# Shaping a minibinder against ACR

The target is ACR from *Hoylesella saccharolytica*.

Target sequence: MCDLETFQLHLKMLKEGENRFKYSLDDGFFEAIDAPEVKSGKLDVELSAHRNADFFELNFHTKGWVNIPCDLCLDDMKQPIDTANRLLVKFGEAYSEDDEQVVVEENNPVLDLSWFIYEFIVLNIPIKHVHAPGKCNPEMIDMLHTHMAAQGAGDNEQQSIDPRWMKLKEIKNNIKD

Starting minibinder: NNERLLRILRKNLKKLREMIEELRRKIESSSGAQRRIAKYLYEKYLRLYAITKYLYERVKASQ

All structures and binding changes here are computed predictions, not laboratory measurements.

## Around the target's P36, E37 and E97

The first mutant combines L23H and Y49T. In the binder, L23 on helix 1 rests against the target's P36, and Y49 on helix 2 against its I175. Note that the pair is expected to weaken the complex greatly. H23 still meets P36, but T49 has no stable partner and the binder shifts. Either a more polar neighbor for the proline or the missing aromatic ring could be responsible.

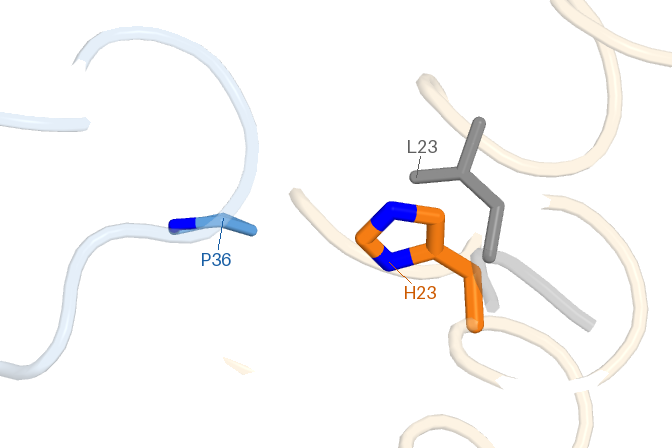
L23H beside the target's P36, with the old side chain in gray, the new one in orange and target residues in blue. The close-ups each come from a single predicted structure, whose polar contacts are dashed; only those that persist from model to model count as bonds in the text.

G32K adds a side chain in the binder's loop, where glycine only grazes the target's E97. Modeling suggests that the binder loses affinity. K32 lies against E97 and hydrogen-bonds to its backbone, but the binder's A33 loses contact with the target's W115. The new bond may not repay that loss, or the loop may need glycine's flexibility.

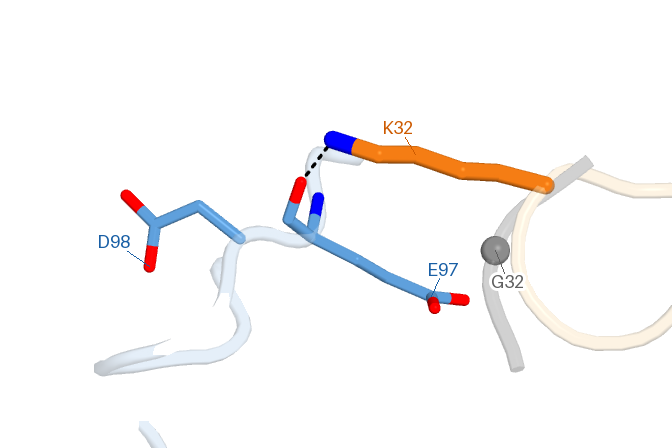
G32K with the target's E97 and D98.

L23M, on its own, replaces the leucine that leans on the target's P36. This mutant is predicted to perform on par with the working design, which is still the starting sequence and is kept. Methionine takes over the contact, although the binder's M19 and K26 stop resting on P36. Either nonpolar side chain seems adequate here.

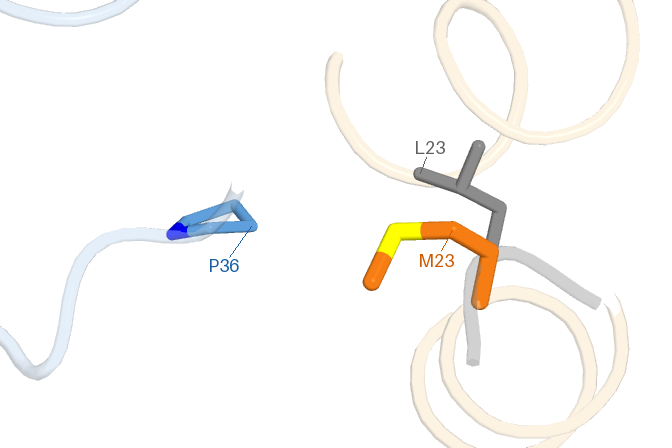
L23M beside the target's P36.

Next come M19L and K44N. The binder's M19 touches the target's P36, while K44 forms a salt bridge with the target's E37 and a hydrogen bond with its H129. Introducing the pair lowers the predicted affinity. L19 hardly reaches P36, and the short, neutral N44 holds neither of lysine's partners. Since L23M loses the M19 contact at no apparent cost, K44N is the likelier cause.

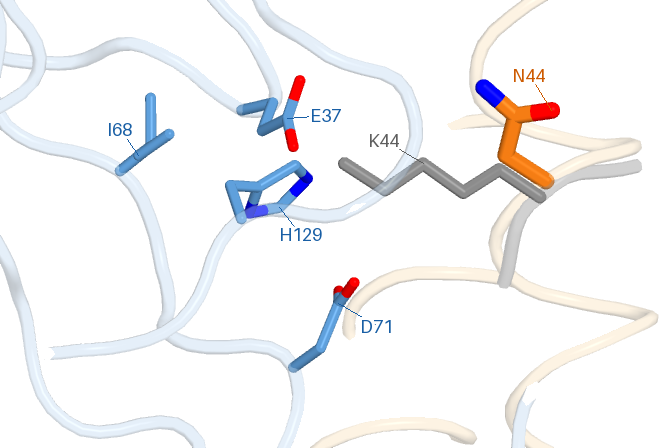
K44N with the target's E37, I68, D71 and H129.

K15Q, Y45F and A50Y alter three binder contacts: K15 lies on the target's L74, Y45 hydrogen-bonds to its E37, and A50 sits against its I171. The mutant is expected to bind far less avidly than the working design. The binder shifts, Q15 lets go of L74, and Y50 only brushes the target's K167. F45 stays against E37 but lacks the hydroxyl for a hydrogen bond. Each loss could contribute.

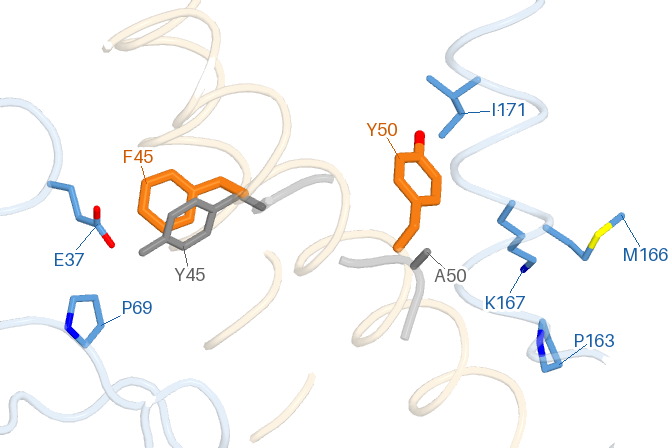
Y45F and A50Y with the target's E37, P69, P163, M166, K167 and I171.

## Helix 2 along the target's W115 and E119

A33Y, K44F and Y49L all fall on the binder's helix 2, where A33 meets the target's W115, K44 pairs with its E37 and H129, and Y49 covers its I175. Together they are expected to weaken the complex severely. No reliable binding arrangement emerges, so there are no new contacts to read. Crowding at position 33 and the missing charge at 44 are both plausible causes.

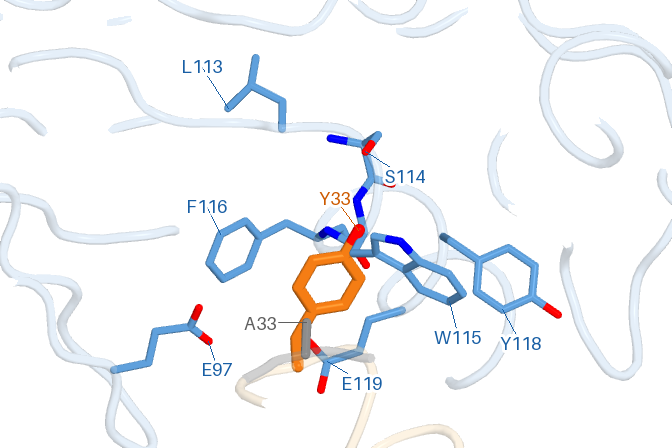
A33Y, laid onto the earlier design's pose, with the target's E97, L113, S114, W115, F116, Y118 and E119.

I37V and L48V each remove one carbon from a binder side chain. I37 nestles among the target's W115, Y118 and E119, while L48 skims its D71 and L74. Modeling suggests that the binder gains affinity, and both mutations enter the working design. The valines keep the same partners, while the binder's Y40 now reaches the target's L123 and L41 reaches its V122. Less bulk may let helix 2 settle more closely, though neither mutation can be credited alone.

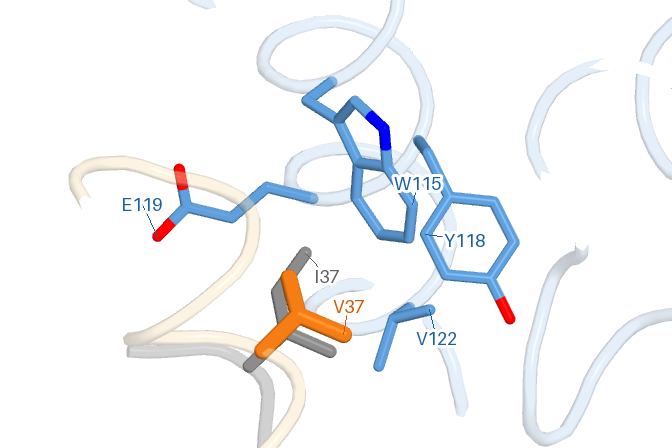
I37V among the target's W115, Y118, E119 and V122.

S62D changes a serine near the binder's C-terminus that hydrogen-bonds to the target's H147. The mutant is predicted to perform about as well as the working design and is not adopted. Aspartate makes a hydrogen bond to the same histidine, and its charge seems to add little.

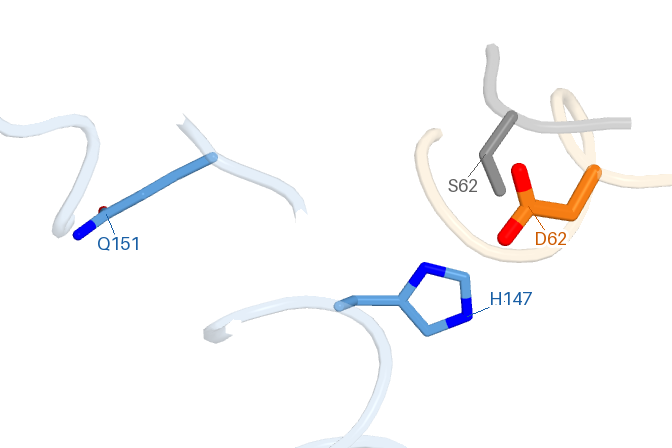
S62D with the target's H147 and Q151.

L16Y, V37T and K53Q come together. The binder's L16 rests on the target's L74, V37 on its W115, Y118 and E119, and K53 is only just within reach of its N174 and D177. Introducing the three lowers the predicted affinity. Y16 hydrogen-bonds to the backbone of the target's D71, T37 trades E119 for V122, and Q53 has no lasting contact. The binder shifts, losing contacts with the target's L168, K172 and I175. The larger tyrosine may displace it, or threonine's hydroxyl may suit the aromatic patch poorly.

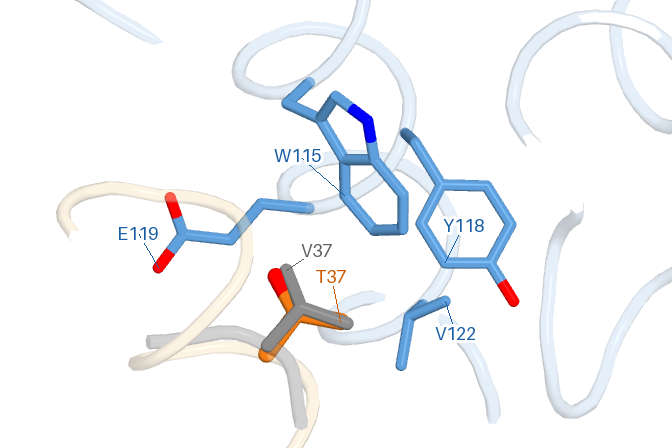
V37T among the target's W115, Y118, E119 and V122.

A33D, Y45A and L46V return to helix 2. The binder's A33 now touches the target's W115 and F116 and hydrogen-bonds through its backbone to E97. Y45 bonds to the target's E37, and L46 contacts its L168, I171 and K172. This mutant is expected to bind much less avidly than the working design, and it cannot be placed on the target with confidence. Aspartate would bring a negative charge near E97 and E119, while the other mutations strip away contact surface.

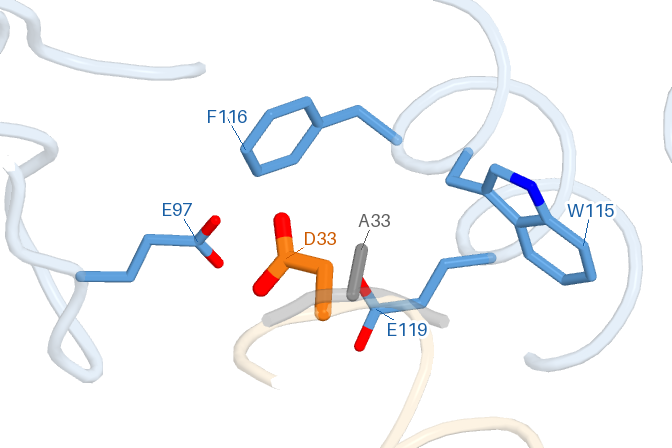
A33D, laid onto the earlier design's pose, with the target's E97, W115, F116 and E119.

## The target's P36 and W115 and their surroundings

K26M replaces a helix 1 lysine that makes a salt bridge with the target's D34 and a hydrogen bond to its backbone. Note that K26M is expected to strengthen the complex, so it joins the working design. Methionine gives up both polar interactions and lies against the target's P36 and W115. Surface salt bridges compete with water, and covering two largely nonpolar rings is probably worth more here.

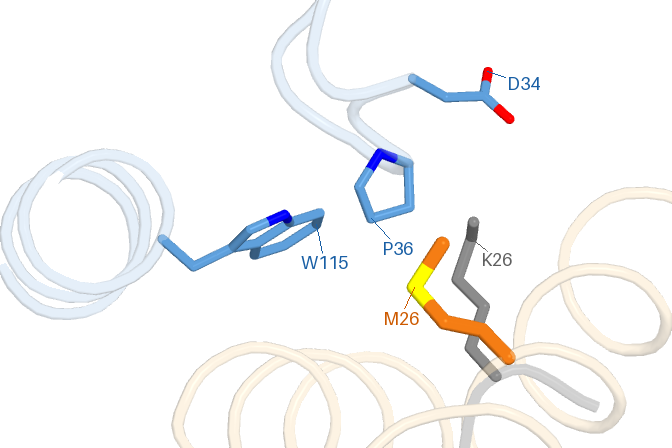
K26M with the target's D34, P36 and W115.

A33L and E43R follow. The binder's A33 is tucked against the target's W115 and F116, while E43 by now has no regular partner on the target. Modeling suggests a large loss of affinity. L33 keeps alanine's contacts and adds the target's E119, and R43 remains unengaged. The contacts do not explain the drop, although leucine may be too large for the site.

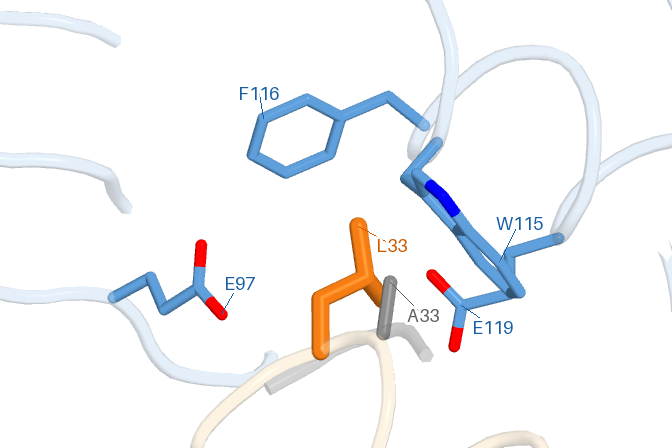
A33L with the target's E97, W115, F116 and E119.

In L9Q with Y45R, the binder's L9 starts against the target's M140, and Y45 hydrogen-bonds to its E37 while touching P69. The mutant is predicted to perform worse than the working design. Q9 meets the target's M143 instead, and R45 forms salt bridges with its E37 and D71. However, the binder's K44 loses its own bridge to E37, and V37 leaves the target's W115. Arginine may compete with K44, and glutamine is a less natural partner for methionine than leucine is.

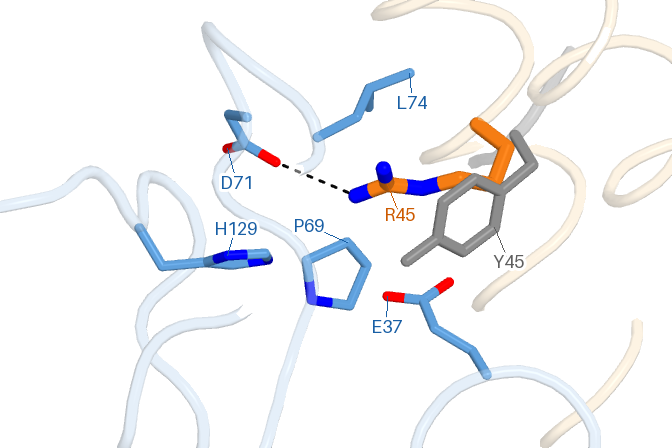
Y45R with the target's E37, P69, D71, L74 and H129.

Y40F, L41I and V48I are conservative changes. The binder's Y40 covers the target's V122 and L123, L41 touches its P36, E37 and V122, and V48 lightly meets its D71. Introducing all three leaves the predicted affinity about the same, and the working design stands. F40 keeps both partners, I41 loses P36, and I48 sits more fully against D71. Unless opposing effects cancel, the hydroxyl of Y40 appears dispensable.

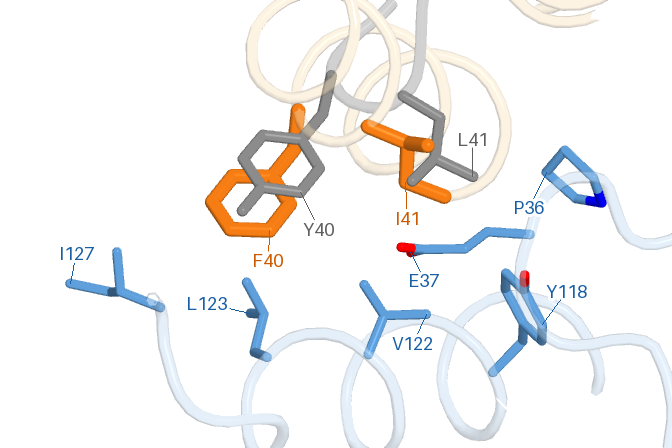
L41I and Y40F with the target's P36, E37, Y118, V122, L123 and I127.

## The binder's N-terminus and the target's M140 and M143

N1S, I8F and L9Y alter the start of the binder. N1 has no steady partner, I8 only skirts the target's N137, E139 and M140, and L9 rests on M140. The mutant is expected to bind more avidly than the working design, and all three mutations are carried forward. F8 contacts the target's C73, M140 and M143, whereas Y9 just grazes its L144 and S1 stays free. The binder's N2 also gains a hydrogen bond to the target's H147. Aromatic rings pair well with sulfur-containing side chains, making F8 the likeliest contributor, though it is not tested alone.

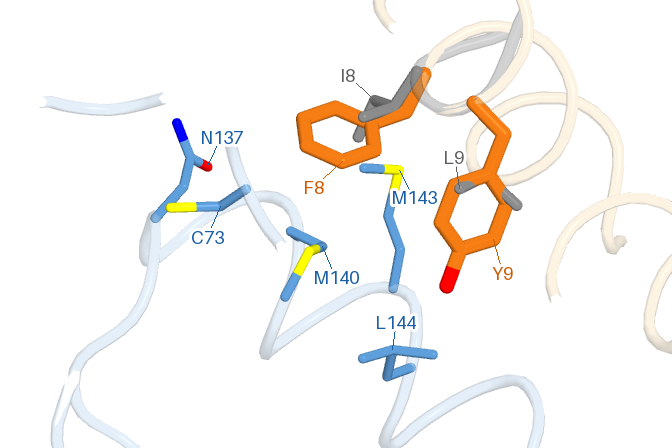
I8F and L9Y, with the old binder laid onto the new pose, beside the target's C73, N137, M140, M143 and L144.

## The target's E97, E119 and the loop around C73

A33W puts the largest side chain where the binder's alanine meets the target's W115 and F116. This single mutation is expected to weaken the complex greatly. W33 keeps the backbone hydrogen bond to the target's E97 and lies against E97 and F116, but loses W115. The binder's R36 gains a salt bridge to the target's D99 yet no longer rests against E119. Tyrosine, aspartate and leucine at position 33 also appear only in mutants predicted to be much weaker, suggesting room for little more than a methyl group.

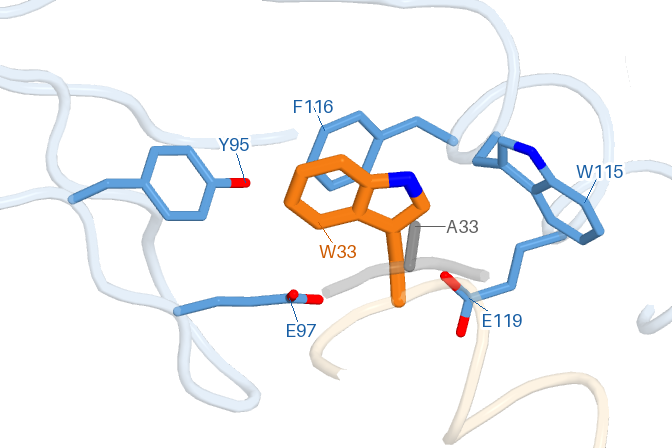
A33W with the target's Y95, E97, W115, F116 and E119.

N12K, Y40K and L46Q span both helices. The binder's N12 hydrogen-bonds to the backbone of the target's C73 and touches L74, Y40 covers its V122 and L123, and L46 now has only slight contact with its I175. Modeling suggests a steep loss of affinity, with no dependable bound structure. Lysine may be too long to reproduce the bond at position 12 and too polar for the hydrophobic patch at 40.

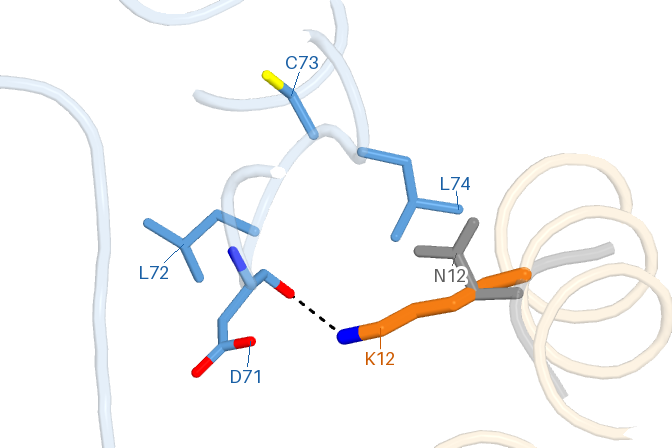
N12K with the target's D71, L72, C73 and L74.

N2T, R36M and K53Y replace three polar binder residues. N2 hydrogen-bonds to the target's H147, R36 forms salt bridges with its E97 and E119, and K53 sits at the fringe of its N174 and D177. The mutant is predicted to perform far worse than the working design. T2 and M36 keep only faint contact with H147 and E119 respectively, and Y53 finds no stable partner. Leaving two glutamates without their shared positive charge is probably costly, though the lost hydrogen bond may matter too.

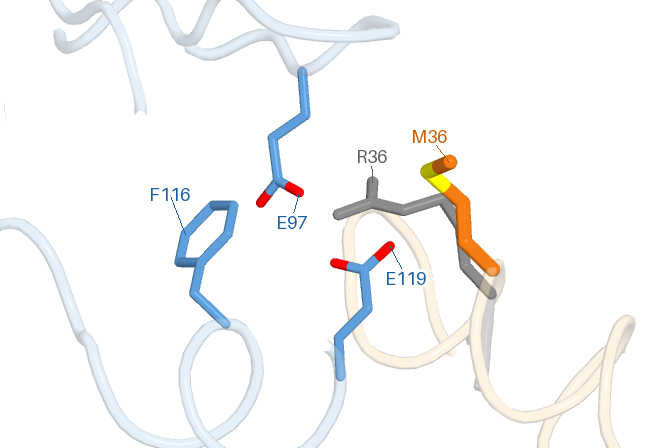
R36M with the target's E97, F116 and E119.

N12R, G32N and V37T revisit the binder's hydrogen bond to the target's C73 backbone, the loop glycine near its E97, and the valine against its W115, Y118 and E119. Introducing them sharply lowers the predicted affinity, and the complex cannot be modeled confidently. Each position also features in an earlier mutant with a predicted loss, so any of the three may contribute.

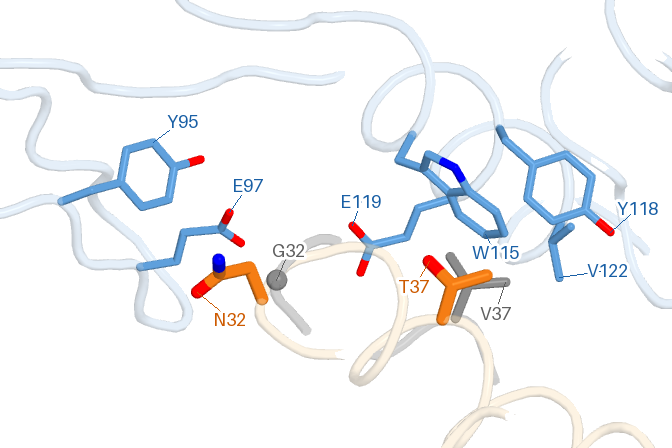
V37T and G32N with the target's Y95, E97, W115, Y118, E119 and V122.

## What the target wants

The best design carries N1S, I8F, L9Y, K26M, I37V and L48V. It is predicted to bind far better than the starting sequence, with a confidently modeled interface.

Final sequence: SNERLLRFYRKNLKKLREMIEELRRMIESSSGAQRRVAKYLYEKYLRVYAITKYLYERVKASQ

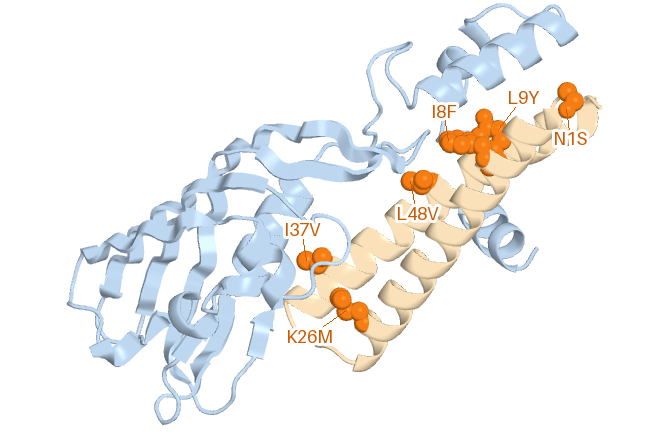
The final complex, with the target in pale blue, the binder in pale orange and side chains that differ from the start as orange spheres.

The predictions favor nonpolar side chains sized to the target's hydrophobic patches. On the binder, that means methionine at 26 against the target's P36 and W115, leucine or methionine at 23 against P36, and an aromatic ring at 40 over V122 and L123. Phenylalanine at 8, among the target's C73, M140 and M143, and valine at 37, beside W115 and Y118, are also favored, though each arrives with other mutations. Glycine at 32 and alanine at 33 are best left small.

The predictions also favor keeping the binder's polar anchors, on evidence from combined mutations: R36 between the target's E97 and E119, K44 and Y45 at its E37, N12 at its C73 backbone, and N2 at its H147. They argue against bulk at position 33, polar groups at 37 and 40, and new salt bridges or hydrogen bonds that come at the cost of contact with the target's W115.